Q: The target is a bacterial nucleoside deaminase: MKRSTEFNNFFMEEALKQAQLALDENEIPVGAIIVNRITNKVIAKAHNIVEKTKNPILHAEIVAINQSCQILSSKNLSDCDMYVTLEPCVIVKAVKLCYSKECTNGVIQFL

The starting design is an 86-residue minibinder: DKEKIINQMLSAIGNPSKDVLKEVKKLKKIAKKFKKSMSKDEAREQADYLFDLIEKYRNSPDFSKYEREFNTAQQMRTMLLIHVHQ

Folding the sequences together gives this model.
Amino acid sequence: MKRSTEFNNFFMEEALKQAQLALDENEIPVGAIIVNRITNKVIAKAHNIVEKTKNPILHAEIVAINQSCQILSSKNLSDCDMYVTLEPCVIVKAVKLCYSKECTNGVIQFL
Amino acid sequence: DKEKIINQMLSAIGNPSKDVLKEVKKLKKIAKKFKKSMSKDEAREQADYLFDLIEKYRNSPDFSKYEREFNTAQQMRTMLLIHVHQ
């Protein structure tokens, strides 16, 4: 397996594009996307908006989860995976407790 | 402002753990070079170095002890990868 400096996964490349958008907006560069693992469709793309909104919890992961739940009209993300450019902070660990999930290499599988 | 964001990321480390002082010094050197000027090839090499470092400490039983340093290393790696893919 190549080192992860060259993203071999289309979804991680999309997450990196979101991190670039955060950087362009003077945010810490974190990007996330949520994908339906069954259809391989992107449900949501998000990046950090902490400074823009003055809201310290609006990290890329939280924004992406909120958007996905709204799009799906459901709190259930069990068919989804989240691809994030930075492994989860404490806030996202609390979210994992609600969804009972494993996280490896920036991929969070919702159950 | 790229430089301001990098300085913010580094300041989040605070007082680094003794066990990772050498690694934090290297991380700061990478950040200093990146703020000044860094080629895509060098950025790729440093991103690979940071990936190896991150993996080493992610698998350590003491990884929670280094959480701030770990987060800053991941953030700096993301900065390098953004540069590589421009």

Where do they meet?

A: Binder helix 4 lies across target L16, A19, Q20 and L23, which are helical, and loop residues P29, L86 and E87. Helix 1 meets the target's N26–I28 loop, and helix 3 pairs charges with target R3 and E87. All structures and outcomes here are computed by a prediction model, not measured. Each variant is compared with the best design so far, the reference.

Q: What comes of E55N, Q74Y, Q75Y and H85G?

A: A predicted loss, with no reliable pose. Binder Q74 hydrogen-bonds to target E87's backbone, and both glutamines touch target L86. Tyrosines may crowd that loop, while glycine gives up H85's contact with target L16.

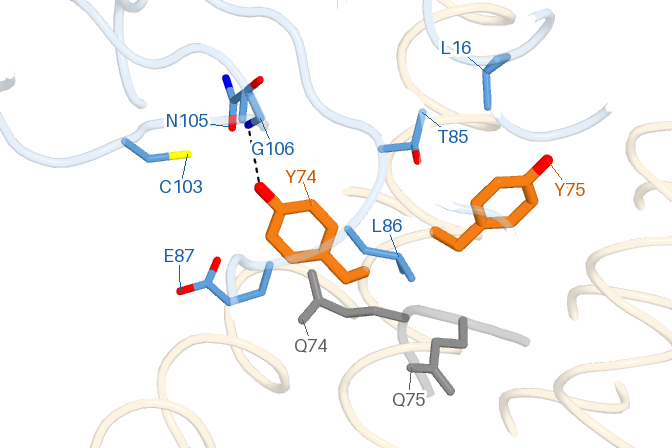
Q74Y and Q75Y near target L86 and E87, with old side chains gray, new ones orange and target residues blue. Here and below, any dashes link polar atoms that lie close in one sampled model; the text counts only contacts that most of the models share.

Q: And I5F, A47R, F51Y and M79E?

A: The predicted loss is large, and placement becomes uncertain. Binder I5 and M79 both rest on target L23, where a bulky ring or a charge could fit poorly.

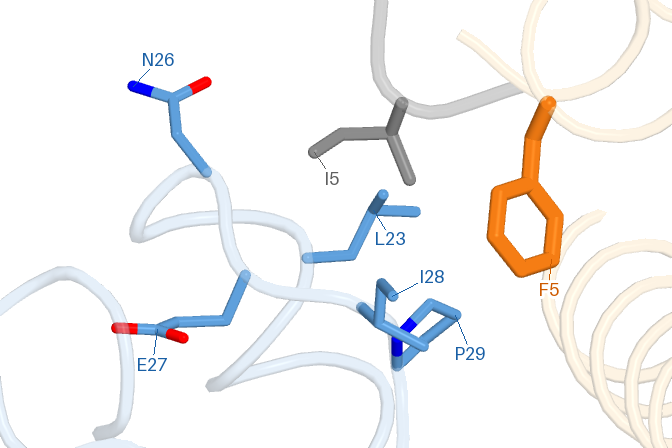
I5F, overlaid on the reference pose, near target L23 and I28.

Q: What about F70E with I82F?

A: They bring a large predicted loss and no dependable pose. Binder I82 nestles among target L16, A19 and Q20, perhaps too tightly for phenylalanine. F70E also puts an acid near target E87.

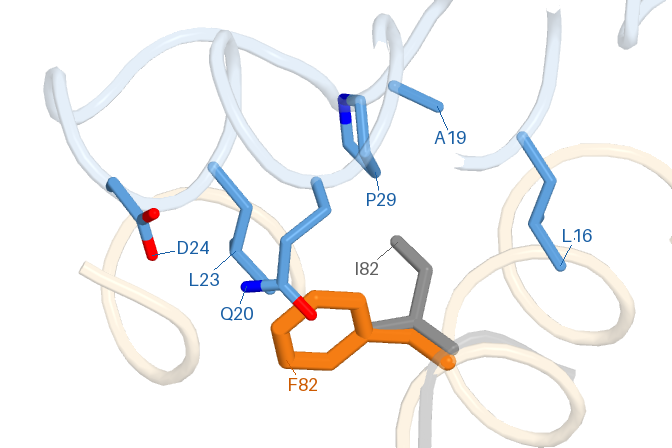
I82F, overlaid on the reference pose, near target L16, A19 and Q20.

Q: How do I5L, M9I, A47G and L81K fare?

A: A heavy loss is predicted, leaving the pose unresolved. Lysine may suit target F7 and L16 less than binder L81 does, but the two side chains reshaped beside target I28 could also matter.

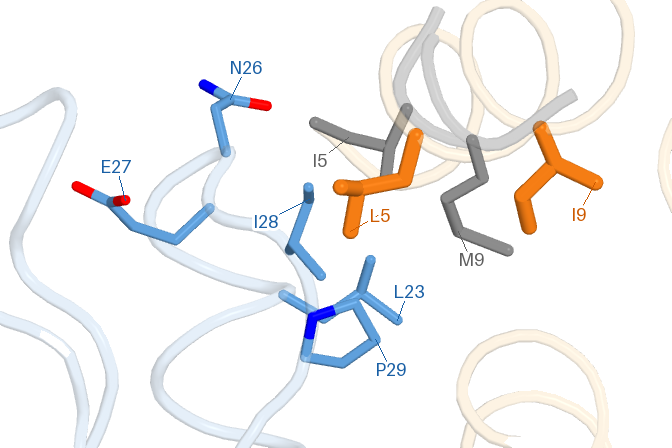
I5L and M9I, overlaid on the reference pose, near target L23 and I28.

Q: And D48G, E67R, Q74R and L81A?

A: This is a large predicted loss, without a trustworthy pose. Shrinking binder D48 and L81 plausibly sacrifices packing on target R3, F7 and L16, and arginine may not reproduce Q74's backbone bond.

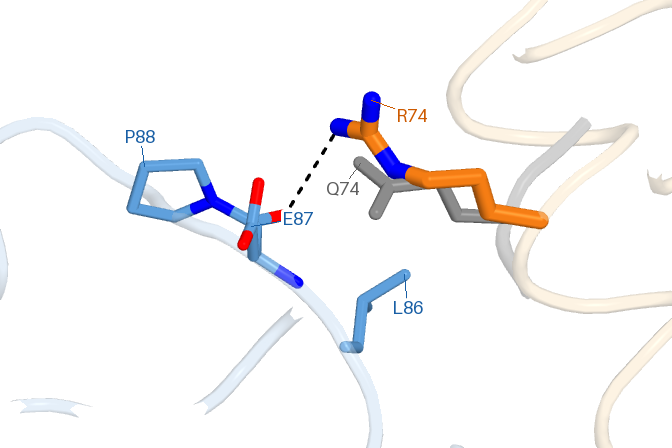
Q74R near target L86 and E87.

Q: What does R58M with I82K do?

A: The variant suffers a large predicted loss and has no settled placement. Methionine cannot keep binder R58's salt bridge to target E87, and lysine brings charge to I82's mostly nonpolar site. Either could be responsible.

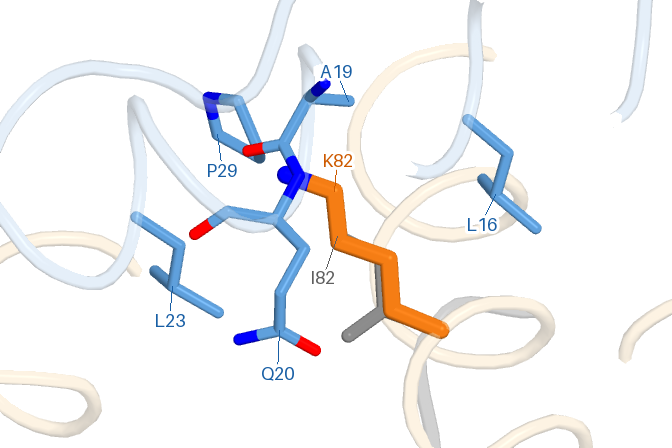
I82K, overlaid on the reference pose, near target L16, A19 and Q20.

Q: How about Q8R, E23D, N71T and H85R?

A: A predicted gain, making this the reference. Binder R85 keeps histidine's packing on target L16 and adds a salt bridge to target E13 and a hydrogen bond to target T5's backbone. Binder R8 and T71 settle against target E51 and L86, respectively, while binder D23 has no steady contact. The arginines seem suited to these acidic neighbors, though no substitution is isolated.

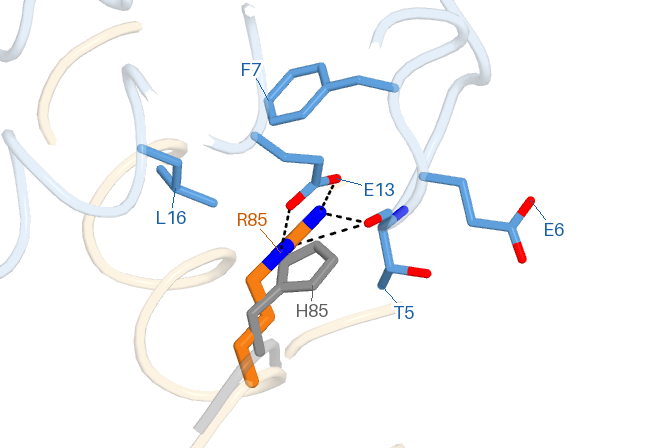
H85R near target T5, E13 and L16.

Q: What happens with I5T and T71P?

A: The model predicts a large loss and cannot place the binder reliably. Threonine offers target L23 and I28 less nonpolar surface, and proline may distort helix 4 where it meets target L86.

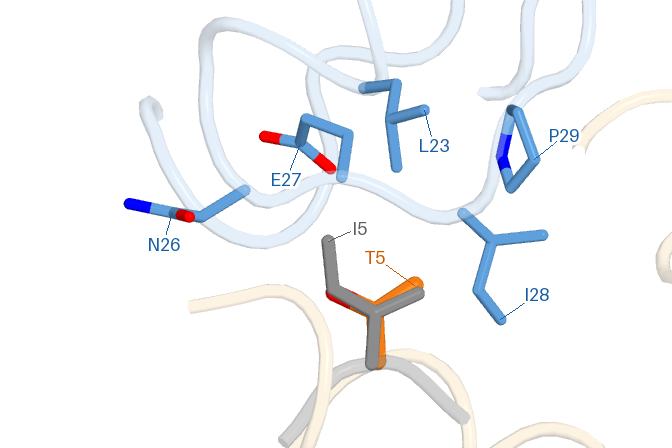
I5T near target L23, N26 and I28.

Q: And R8E, R58K, E67A and R85N?

A: That gives a large predicted loss, with the pose in doubt. The three binder arginines face target E51, E87 and E13. Glutamate may repel the first, and asparagine cannot form a salt bridge with the third.

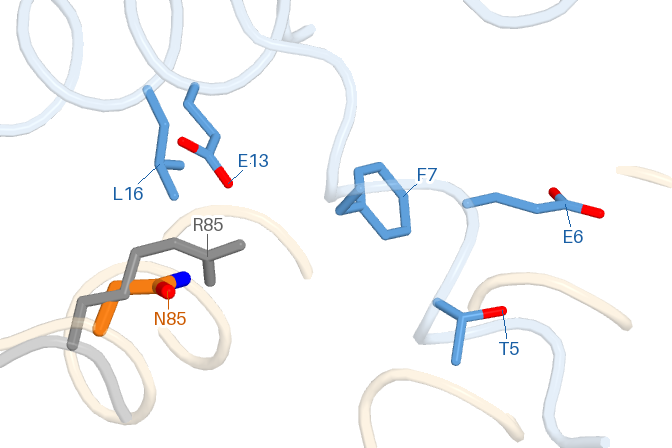
R85N near target T5, E13 and L16.

Q: What about F51W with M79K?

A: A steep predicted loss, with no convincing pose. Tryptophan enlarges a binder ring lying against target R3, while lysine puts charge where methionine covers target L23 and P29, possibly a poor match.

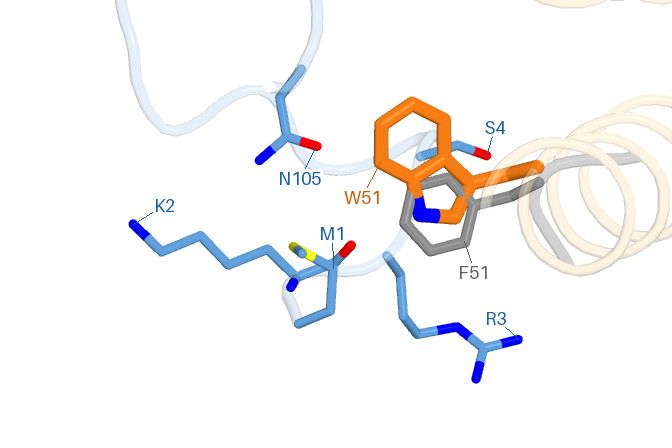
F51W near target R3 and S4.

Q: How do R44I, F51T, E67R and R85M compare?

A: Essentially no change is predicted, so the reference stays. Binder positions 44 and 51 let go of target T5 and R3. Methionine 85 drops arginine's polar bonds but packs on target L16 and K17, suggesting the salt bridge is dispensable here.

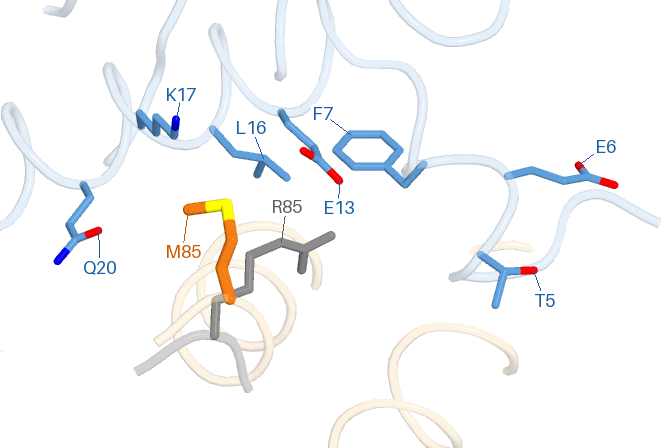
R85M near target E13, L16 and K17.

Q: And R8Q, T71S, V84I and R85H?

A: They amount to a predicted loss. Binder residue 8 shifts from target E51 to I28, serine only grazes target L86, and histidine touches target F7 and L16 without arginine's polar bonds. Binder I84 finds no steady partner. Several weakened contacts may add up.

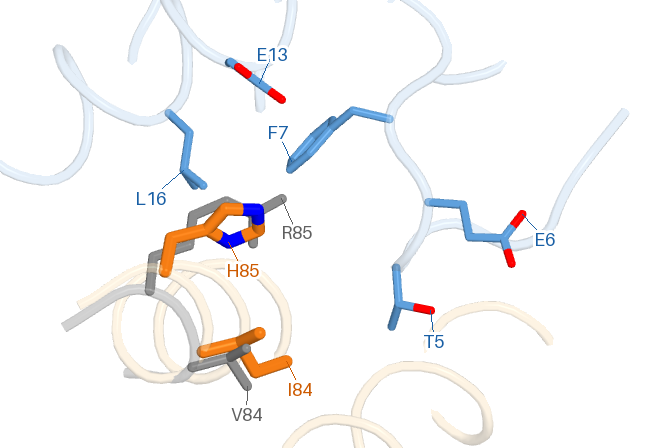
R85H and V84I near target T5, F7, E13 and L16.

Q: What follows from I5M, R58M, E67Q and Q74L?

A: A large predicted loss and an indeterminate pose. Binder R58 and Q74 both bond to target E87, and their nonpolar replacements cannot, which may explain it.

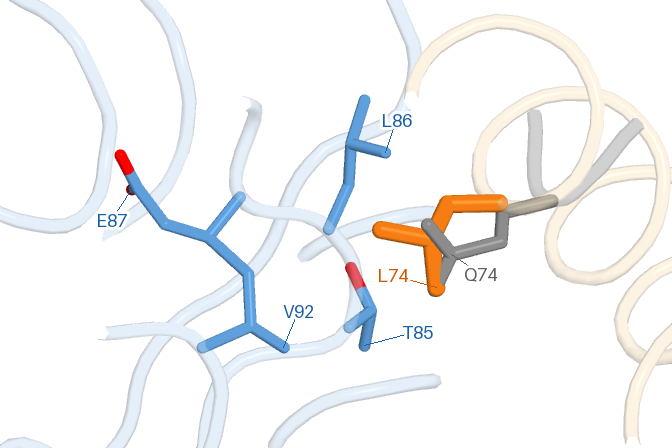
Q74L near target L86 and E87.

Q: How about F70V, Q75H, R77H and R85K?

A: The prediction is a loss. Binder K85 retains target E13 and L16 but misses T5's backbone. Both histidines make contacts, yet binder V70 leaves target E87, R58 loses its salt bridge there, and T71 leaves target L86. Loosening around that loop may be the cost.

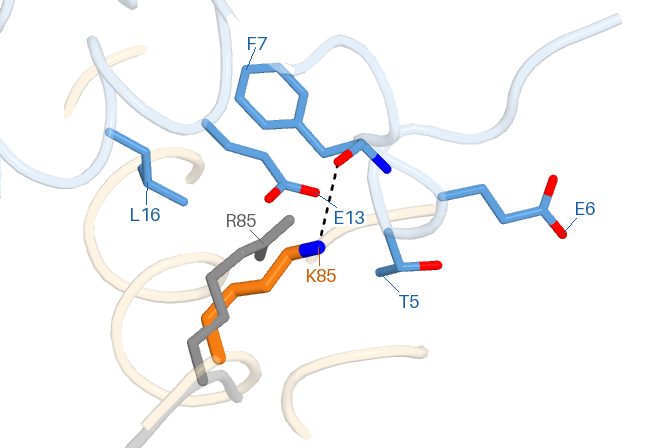
R85K near target T5, E13 and L16.

Q: And Q74L with T78I?

A: The pair yields a large predicted loss, with no firm placement. Leucine cannot make binder Q74's hydrogen bond, and isoleucine may crowd target P29, where binder T78 rests.

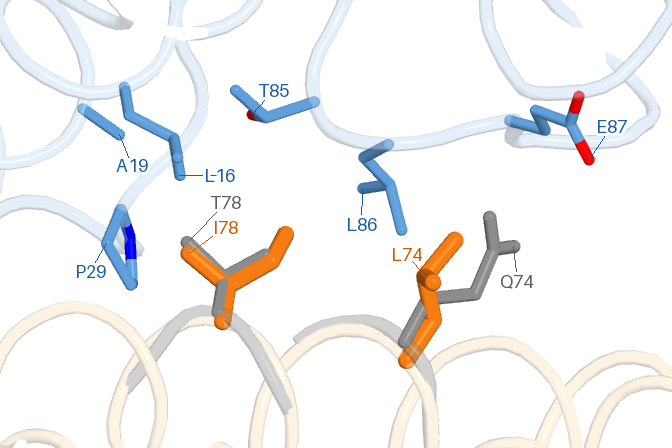
T78I and Q74L near target P29, L86 and E87.

Q: What do F51H and R85Y give?

A: A predicted loss. Binder H51 adds a hydrogen bond to target R3, but Y85 merely packs on target E13 and L16. Binder I5, R44 and D48 also lose contacts with target I28, T5 and S4, respectively, perhaps outweighing the new bonding.

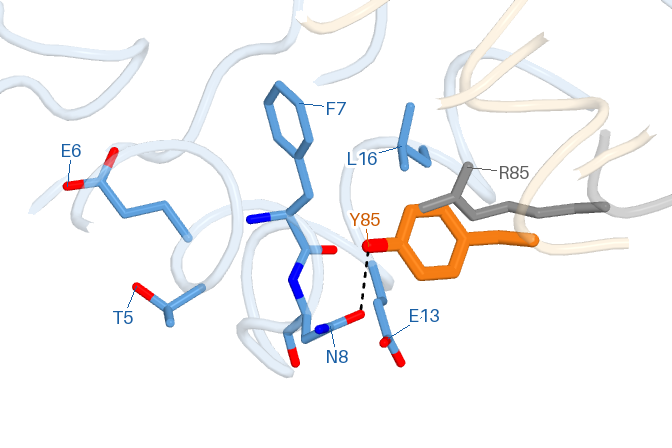
R85Y near target E13 and L16.

Q: What about D1S with A31G?

A: A gain is predicted, and this becomes the reference. Binder S1 keeps the backbone hydrogen bond to target N26, and G31 has no steady contact. Binder M9 picks up target P29 while M79 leaves target L23. These contacts do not clearly explain the gain.

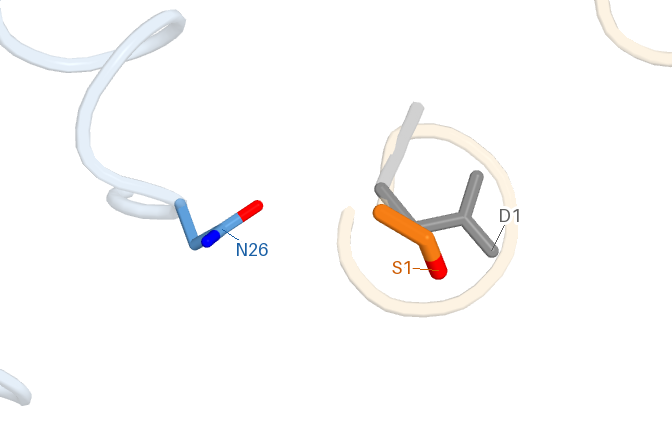
D1S near target N26.

Q: And I5V with V84I?

A: They produce a predicted gain and are carried forward. Binder V5 keeps target L23, N26 and I28 and adds E27, perhaps by sitting closer. The longer I84 reaches target T5. It also appears in an earlier losing variant, so any benefit may depend on context.

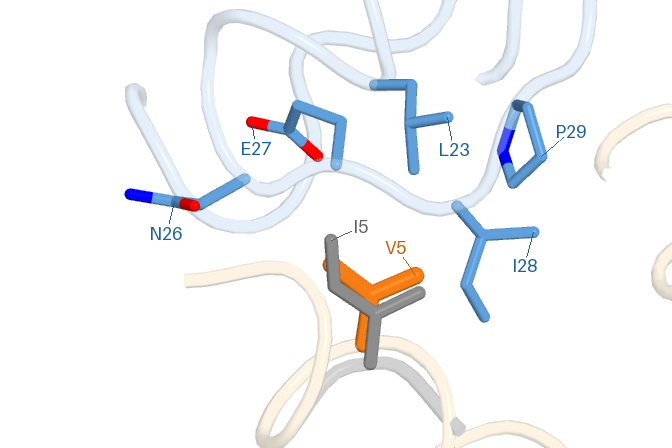
I5V near target L23, N26, E27 and I28.

Q: Which design is best overall?

A: That one, a large predicted gain over the start, with a confidently modelled interface. It carries D1S, I5V, Q8R, E23D, A31G, N71T, V84I and H85R: SKEKVINRMLSAIGNPSKDVLKDVKKLKKIGKKFKKSMSKDEAREQADYLFDLIEKYRNSPDFSKYEREFTTAQQMRTMLLIHIRQ

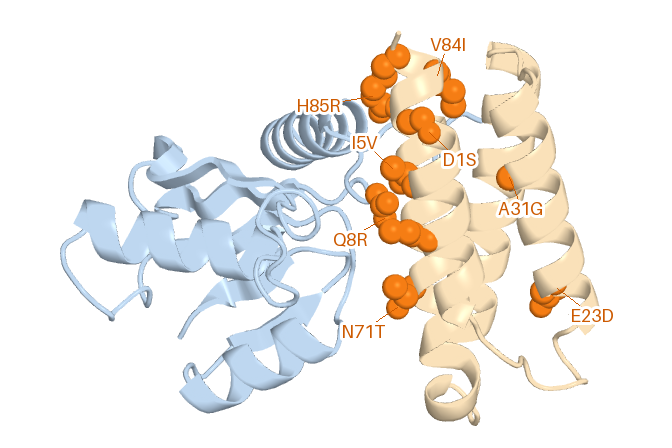
The final complex, with target pale blue, binder pale orange and side chains that differ from the start as orange spheres.

Q: What does this target want from a binder?

A: The predictions favor a nonpolar core ringed by polar bonds, although grouped substitutions leave individual roles tentative. Binder L81 and I82 supply aliphatic packing around target L16. A compact, branched hydrophobe at binder position 5 suits target L23 and I28, and threonines at 71 and 78 fit against target L86 and P29.

Around that core, the predictions favor binder arginines at 8, 58 and 85, facing target E51, E87 and E13, though methionine at 85 is tolerated in one combination. Binder Q74 supplies the hydrogen bond to target E87's backbone, with F70 packing alongside.

They disfavor variants that put charge at binder positions 79, 81 or 82, aromatic rings at 5 or 82, or proline at 71, as well as those that replace R58 or Q74.